A tryptophan on a helix, with glutamates and hydrophobic side chains nearby, is the landmark of this site on a BTB domain-containing protein from Panagrolaimus. The binder is a nanobody of 118 residues. Every structure and every verdict on binding below is a computed prediction, with nothing measured.

Target sequence: MKEKSDNCVEIIEFNPEIVEKMIEFCESDDIKEYENCEEDLFKIAHKYEILVLMEFAVEKMAESLSFSNIEARLQIANLYDLKEFKKWCMQFVFRNNIEIEY

Starting nanobody: QVQLVQSGGGLVQAGGSLRLSCAASVRFFFGQTVGWYRQAPGKQRELVADILGFGGTFYADSGKGRFTISRDNAKNTVYLQMNRLKPEDTAVYYCHAGSLLSSTEDAWGQGTQVTVSS

In silico complex, binder last:
Amino acid sequence: MKEKSDNCVEIIEFNPEIVEKMIEFCESDDIKEYENCEEDLFKIAHKYEILVLMEFAVEKMAESLSFSNIEARLQIANLYDLKEFKKWCMQFVFRNNIEIEY
Amino acid sequence: QVQLVQSGGGLVQAGGSLRLSCAASVRFFFGQTVGWYRQAPGKQRELVADILGFGGTFYADSGKGRFTISRDNAKNTVYLQMNRLKPEDTAVYYCHAGSLLSSTEDAWGQGTQVTVSS
Repeated sequence: MKEKSDNCVEIIEFNPEIVEKMIEFCESDDIKEYENCEEDLFKIAHKYEILVLMEFAVEKMAESLSFSNIEARLQIANLYDLKEFKKWCMQFVFRNNIEIEY
Repeated sequence: QVQLVQSGGGLVQAGGSLRLSCAASVRFFFGQTVGWYRQAPGKQRELVADILGFGGTFYADSGKGRFTISRDNAKNTVYLQMNRLKPEDTAVYYCHAGSLLSSTEDAWGQGTQVTVSS
């Protein structure tokens, strides 16, 4: 691991704002502004094994499901073997496919 | 392991209301989702409503607009308020505590009969 001034080498794969939000969560168990960061928050939480942040991020991904992000959310569910989150995503897919019938 | 104790079911006429309660033996932790499911005779258990550990709610179409899920953290209890009940709402209702992250160590309540007479 590099010096603290260069410790971002492992964190370079994440936008500095995501790193800051990870730190915010570790200090306060909350993130005030997480919109559009849910997937990155999950990935950084997974990399550093921050279980509570993973639980926070997966719930925020579930709350913000949309037609524009469902494919990416399913890819995350498959990549990280999130069986319960995948069931949640599939419920969204199913309900939106049958809304046209009734 | 959390234990869930349910209350509040019973017999009610169509159009009436019931509030189901699901009290936990220990404080709900971060990320713990609590949901209400129901199982009518001869049918599969189905989701009715969820409240996520960090506050989001979801409602199945069968009860949307009539049912409200809520959490009282001070009492360690989740409620399902059911209004304008219909005979097709007749079922055994179960609360479930779990997580979207993992299915390990989830818990189910004992079940509460709700019967709606026409």

Numbering runs sequentially along each chain, without an antibody numbering scheme. At the start, the nanobody's CDR2 loop lies against target E59 and W88, while CDR3 reaches target F42, M54, V58 and F85. Mutations are always in the nanobody, and each mutant is built on and compared with the running best, initially the starting design.

What does G53D+L100F do? G53 in CDR2 hydrogen-bonds through its backbone to target E59. L100 in CDR3 rests against target V58, E59 and W88 and makes a backbone hydrogen bond with F85.

Result: The pair is expected to hurt, and the pose shifts. The new phenylalanine finds target V58, A62, E84, F85 and W88, but the aspartate brings negative charge beside E59. Repulsion is a plausible cause, though the ring may contribute.

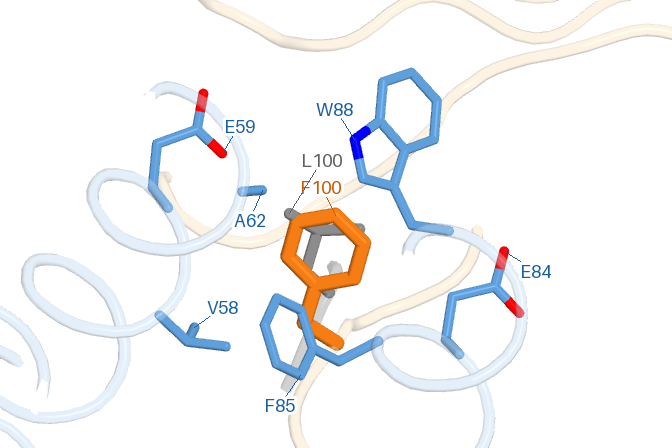
L100F among target V58, A62, F85 and W88, with the old side chain gray, the new one orange and target residues blue. The close-ups each come from a single predicted structure, whose polar contacts are dashed; only those that persist from model to model count as bonds in the text.

How does F54M+L100Q fare? F54 in CDR2 covers target E55, F56 and E59, and L100 lies between target V58 and W88.

Result: This mutant is expected to hurt badly, and no reliable binding mode emerges. Glutamine's polar amide probably suits the greasy surroundings of position 100 poorly, although the loss of the ring at 54 cannot be separated from it.

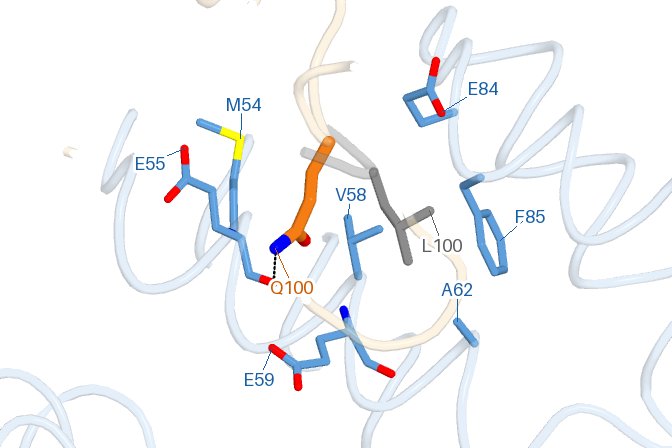
L100Q with target V58, E59, A62 and F85.

What about F30V+D50S? F30 in CDR1 touches target V52, and D50 in CDR2 touches target W88.

Result: Little change is expected, so the running best stays. Serine still meets W88, while valine holds no lasting contact. Neither original side chain seems essential.

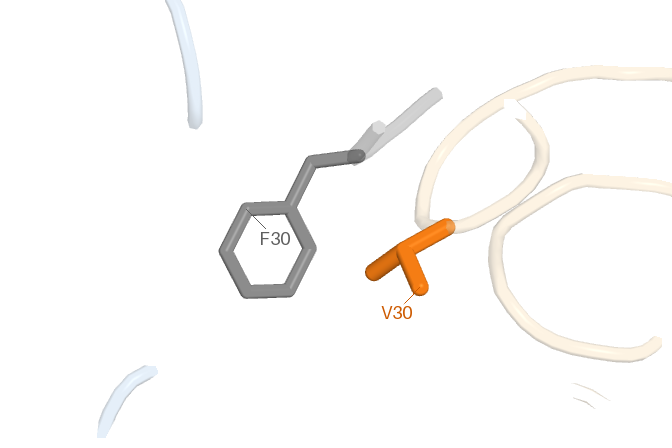
F30V, with the old binder laid onto the new pose and no target residue near enough to draw.

Where does G31M+L52Y lead? G31 in CDR1 only grazes target E55 and E59, whereas L52 in CDR2 sits against target E59, E63 and W88.

Result: The prediction is that it hurts greatly, with a shifted pose. Methionine reaches target E55, but tyrosine keeps only W88, and nanobody D50 loses its contact there. Either larger side chain could be pushing the loops out of place.

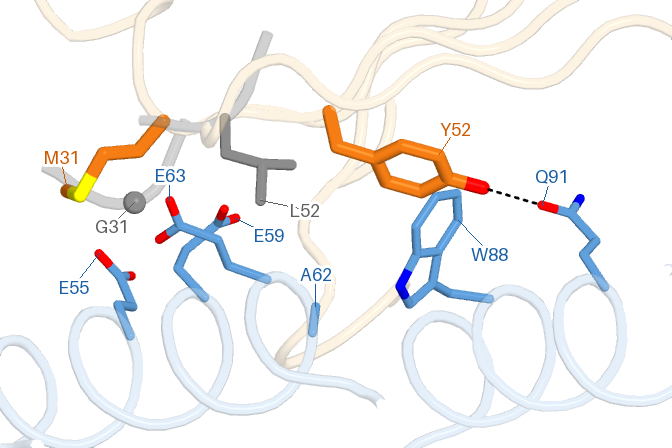
L52Y and G31M with target E55, E59, E63 and W88.

What follows from G55Y+L100N? G55 in CDR2 brushes target E59, and L100 is the leucine against target V58 and W88.

Result: Expect it to hurt severely, as the complex cannot be placed with confidence. Like glutamine, asparagine offers an amide to a largely nonpolar spot. A ring replacing glycine may also strain CDR2.

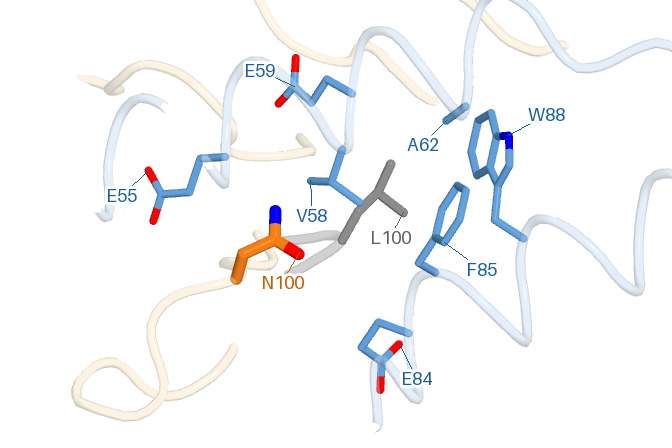
L100N, laid onto the earlier design's pose, with target V58, F85 and W88.

How about L101V+S103R, both in CDR3? L101 nestles against target F42, M54 and E55, and S103 touches target E84.

Result: These mutations are expected to hurt. Valine meets target M54, E55, V58 and L82 but misses F42. Arginine finds no stable partner despite the acidic surface, and nanobody D106 ends up near the like-charged target E84. Which change costs more is unclear.

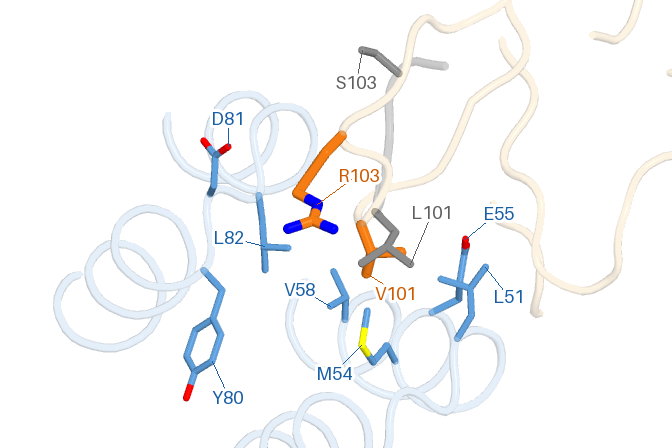
L101V and S103R with target M54, E55, V58 and L82.

What happens with F30L+F54G? F30 touches target V52. F54 spreads over target E55, F56 and E59, with its backbone bonded to E59.

Result: The pair is expected to help and becomes the running best. Leucine now lies against target F56 and E59, glycine keeps the backbone bond, and nanobody G31 adds its own to E59. Removing the ring may let CDR1 settle into the vacated space.

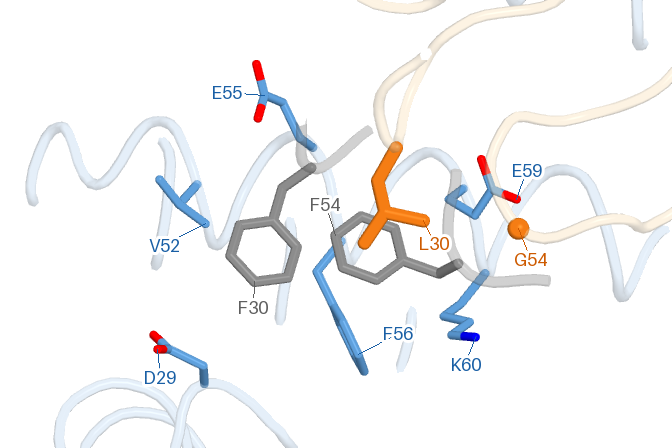
F54G and F30L with target V52, E55, F56 and E59.

What is the effect of L52K+L100Y? L52 now contacts target E59, A62, E63 and W88, while L100 contacts target V58 and F85.

Result: It is expected to hurt a great deal, leaving no trustworthy pose. Nearby glutamates might seem to invite lysine, but both mutations put polar groups where leucines covered nonpolar surface, which is probably costly.

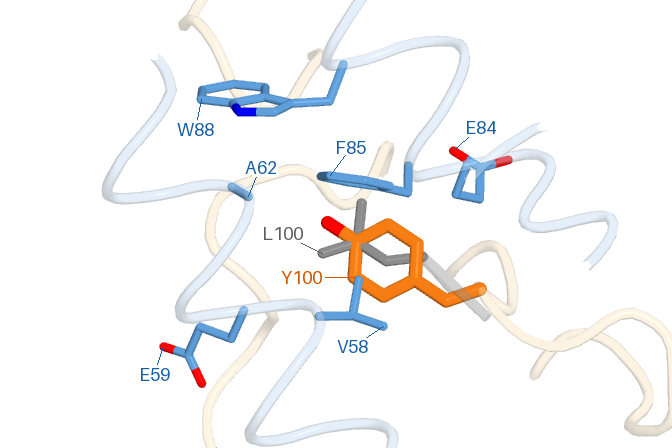
L100Y with target V58, A62, F85 and W88.

How does G54H+L100H compare? G54 offers only its backbone to target E59, and L100 leans on target V58 and F85.

Result: The histidines are expected to hurt heavily, and the binding mode is again uncertain. One may crowd the space opened at 54, while the other brings polarity to position 100.

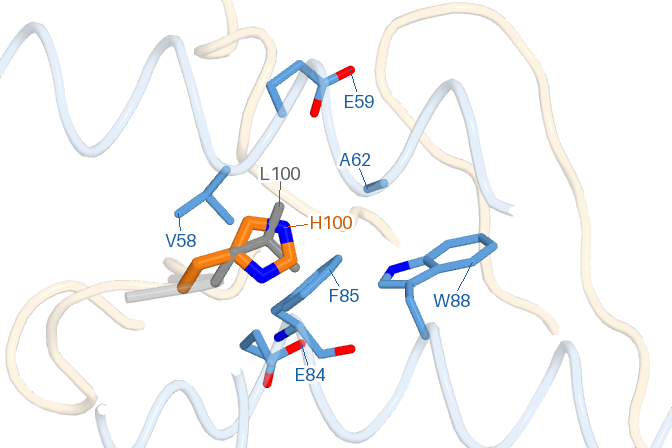
L100H with target V58, E59, F85 and W88.

What comes of G54Y+L101I? G54 is bonded to target E59, and L101 touches target F42, M54, E55 and V58.

Result: This one is expected to hurt markedly. Isoleucine trades target F42 for L51. Tyrosine takes up the old phenylalanine's contacts with target E55, F56 and E59, while nanobody L30 and G31 lose E59. That suggests the ring competes with CDR1.

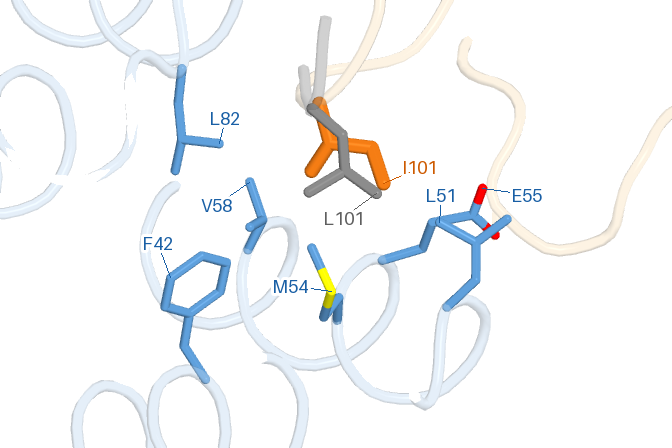
L101I with target F42, L51, M54 and V58.

What do we get from G56V+L100M? G56 in CDR2 skims target E63, and L100 rests on target V58 and F85.

Result: Together they are expected to help, and both join the running best. Valine touches target E63 and W88, methionine spans V58, A62, E84 and F85, and nanobody T33 gains a hydrogen bond to target E84. A flexible, nonpolar chain probably fits position 100 well, though valine may share the credit.

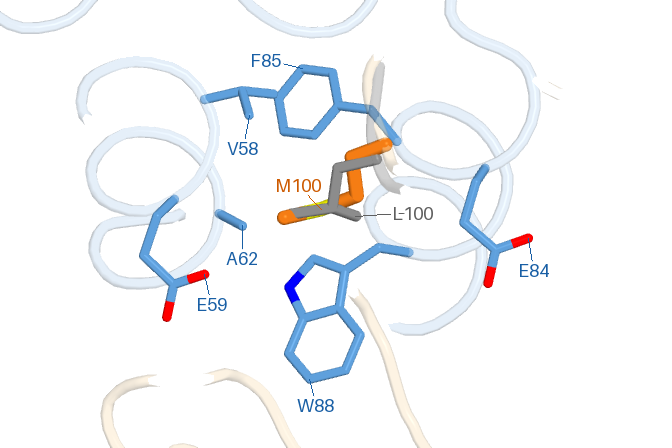
L100M with target V58, A62, E84 and F85.

What does L52S+L101E bring? L52 lies against target A62, E63 and W88, and L101 against target F42, M54, E55 and V58.

Result: The combination is expected to hurt sharply, with no dependable placement. Serine gives up hydrophobic bulk, and glutamate would bury a charge beside target E55. Either could be enough.

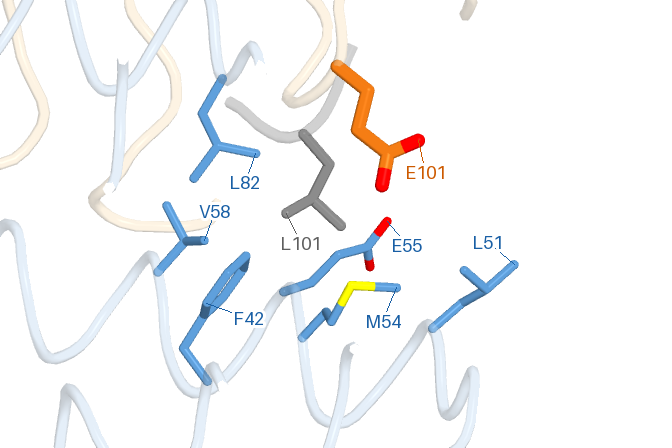
L101E with target F42, M54, E55 and V58.

How does F58H+S99K turn out? F58 in CDR2 lies along target W88, Q91 and R95, while S99 in CDR3 hardly meets target E84.

Result: It is expected to hurt considerably, and the nanobody binds in a different pose. Histidine holds no lasting contact, and lysine only grazes E84, forming no salt bridge. The contacts do not reveal which mutation drives the move.

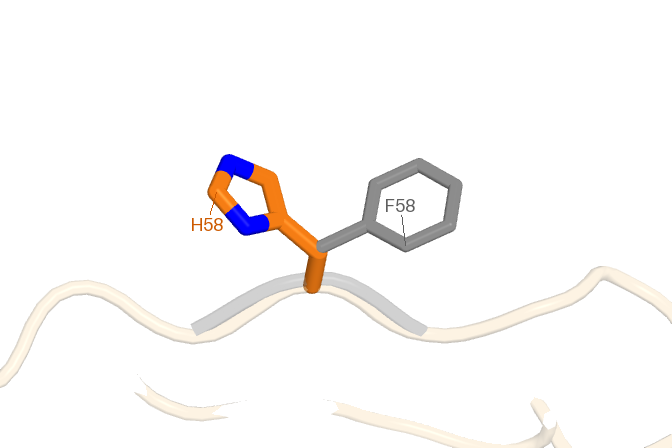
F58H, with the old binder laid onto the new pose and no target residue near enough to draw.

What about F29L+L30Y in CDR1? F29 brushes target E55, and L30 touches target F56 and E59.

Result: The expected effect is neutral, and neither is kept. Leucine grazes target E59. Tyrosine reaches target F25, E55 and F56 and hydrogen-bonds to the backbone of target D29, but nanobody T33 loses target E84. Gains and losses may cancel.

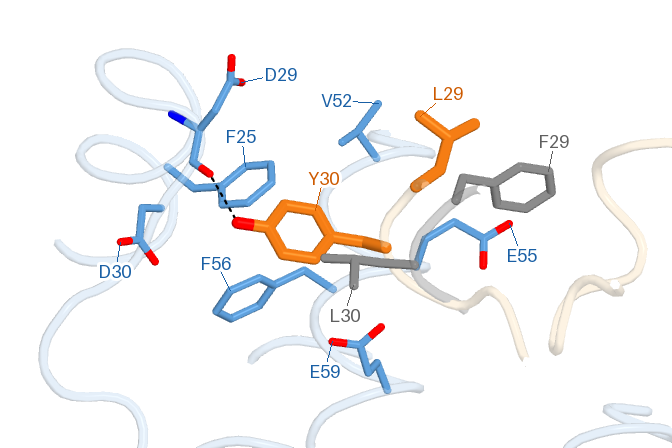
L30Y and F29L with target F25, D29, E55 and F56.

What happens under S99V+L101V? S99 sits at the fringe of target E84, and L101 meets target F42, M54, E55 and V58.

Result: No real difference is expected, and the running best stands. Position 99 stays peripheral, and valine at 101 keeps everything but F42. That contact looks dispensable, which hints that S103R caused the earlier setback with L101V, albeit in another background.

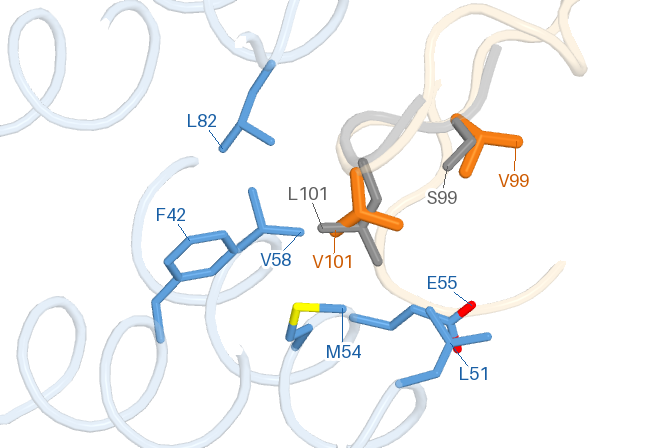
L101V and S99V with target F42, M54, E55 and V58.

Where does T33H+G54L take us? T33 in CDR1 touches and hydrogen-bonds to target E84, and the G54 backbone bonds to target E59.

Result: The mutant is expected to hurt substantially. Both bonds survive, and leucine touches target E59 and K60, yet nanobody L30 loses E59, as it did with G54Y. Crowding at 54 is again a likely cause, though histidine may add to it.

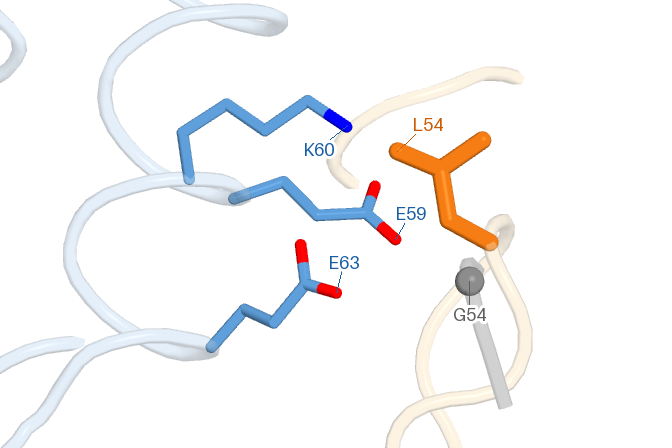
G54L with target E59, K60 and E63.

How does G53R+F58L perform? G53 bonds through its backbone to target E59, and F58 touches target W88, Q91 and R95.

Result: Binding is expected to stay much the same, so neither is adopted. Arginine keeps the backbone bond without forming a salt bridge. Leucine retains W88 and Q91, suggesting that a ring is optional here, though nanobody D61 loses its salt bridge to target R95.

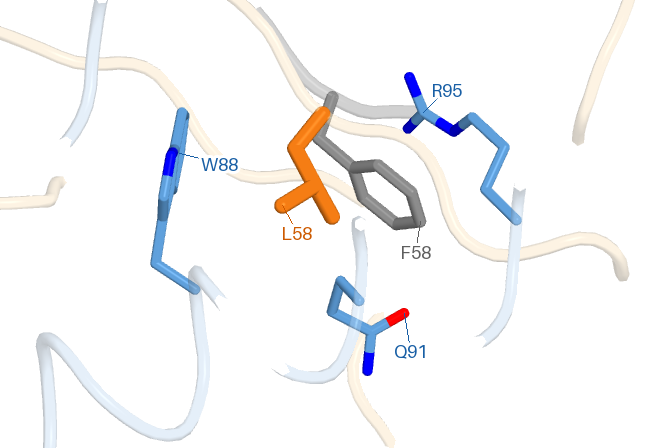
F58L with target W88, Q91 and R95.

What does T57A+L101I do? T57 in CDR2 grazes target W88, and L101 contacts target F42, M54, E55 and V58.

Result: It is expected to help, and it becomes the running best. Alanine stays marginal, while isoleucine again swaps target F42 for L51. Its branching may suit that patch better, but the contacts do not settle the credit. The earlier loss with L101I now points more firmly to G54Y.

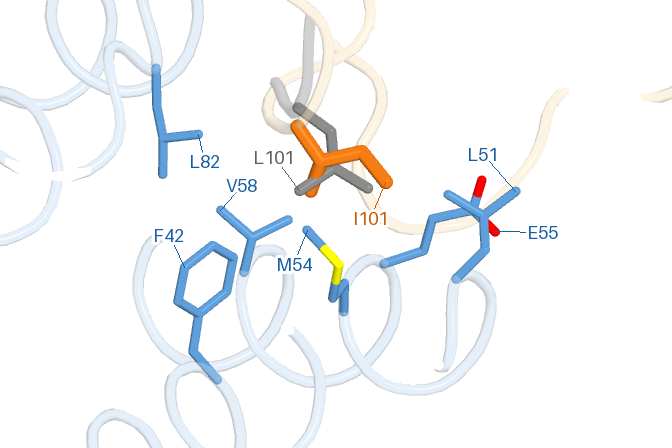
L101I with target L51, M54, E55 and V58.

And what of T33V+F58S? T33 hydrogen-bonds to target E84, and F58 lies along target W88, Q91 and R95.

Result: The pair is expected neither to help nor to hurt, and is left out. Valine gives up the hydrogen bond but touches E84 and W88. Serine keeps W88 and hydrogen-bonds to Q91, perhaps offsetting the lost contacts with R95.

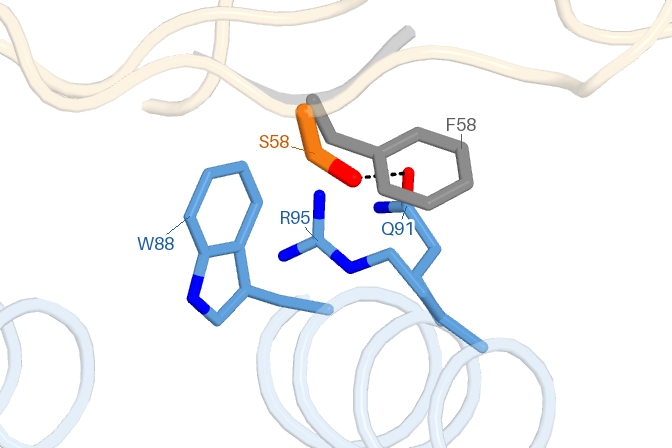
F58S with target W88, Q91 and R95.

The best design overall carries F30L+F54G+G56V+T57A+L100M+L101I. It is predicted to bind far better than the starting nanobody, with a confidently modelled interface.

Final nanobody: QVQLVQSGGGLVQAGGSLRLSCAASVRFFLGQTVGWYRQAPGKQRELVADILGGGVAFYADSGKGRFTISRDNAKNTVYLQMNRLKPEDTAVYYCHAGSMISSTEDAWGQGTQVTVSS

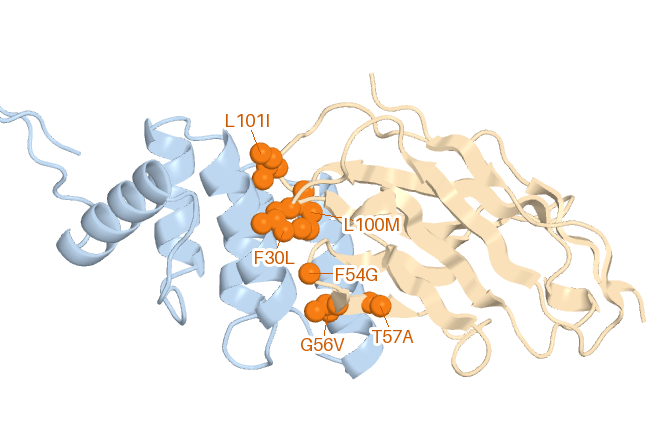
The final complex, with the target pale blue, the binder pale orange and side chains that differ from the start as orange spheres.

The predictions favor a binder built around nonpolar side chains at three positions: leucine at 52 against target A62, E63 and W88, methionine at 100 against target V58, A62 and F85, and isoleucine at 101 against target L51, M54 and V58. They also favor glycine at 54, which seems to leave room for nanobody L30 beside target F56, and they have target E59 held by backbone hydrogen bonds from positions 31, 53 and 54. Valine at 56 and alanine at 57 belong to favored pairs, while positions 30, 33 and 58 accept some variety.

The predictions discourage polar or charged side chains at 52, 100 and 101, rings at 52 and 100, renewed bulk at 54, and an acid beside target E59. Adding positive charge brings no predicted gain, despite the target's glutamates. Because the mutations come in pairs, each of these preferences remains an inference.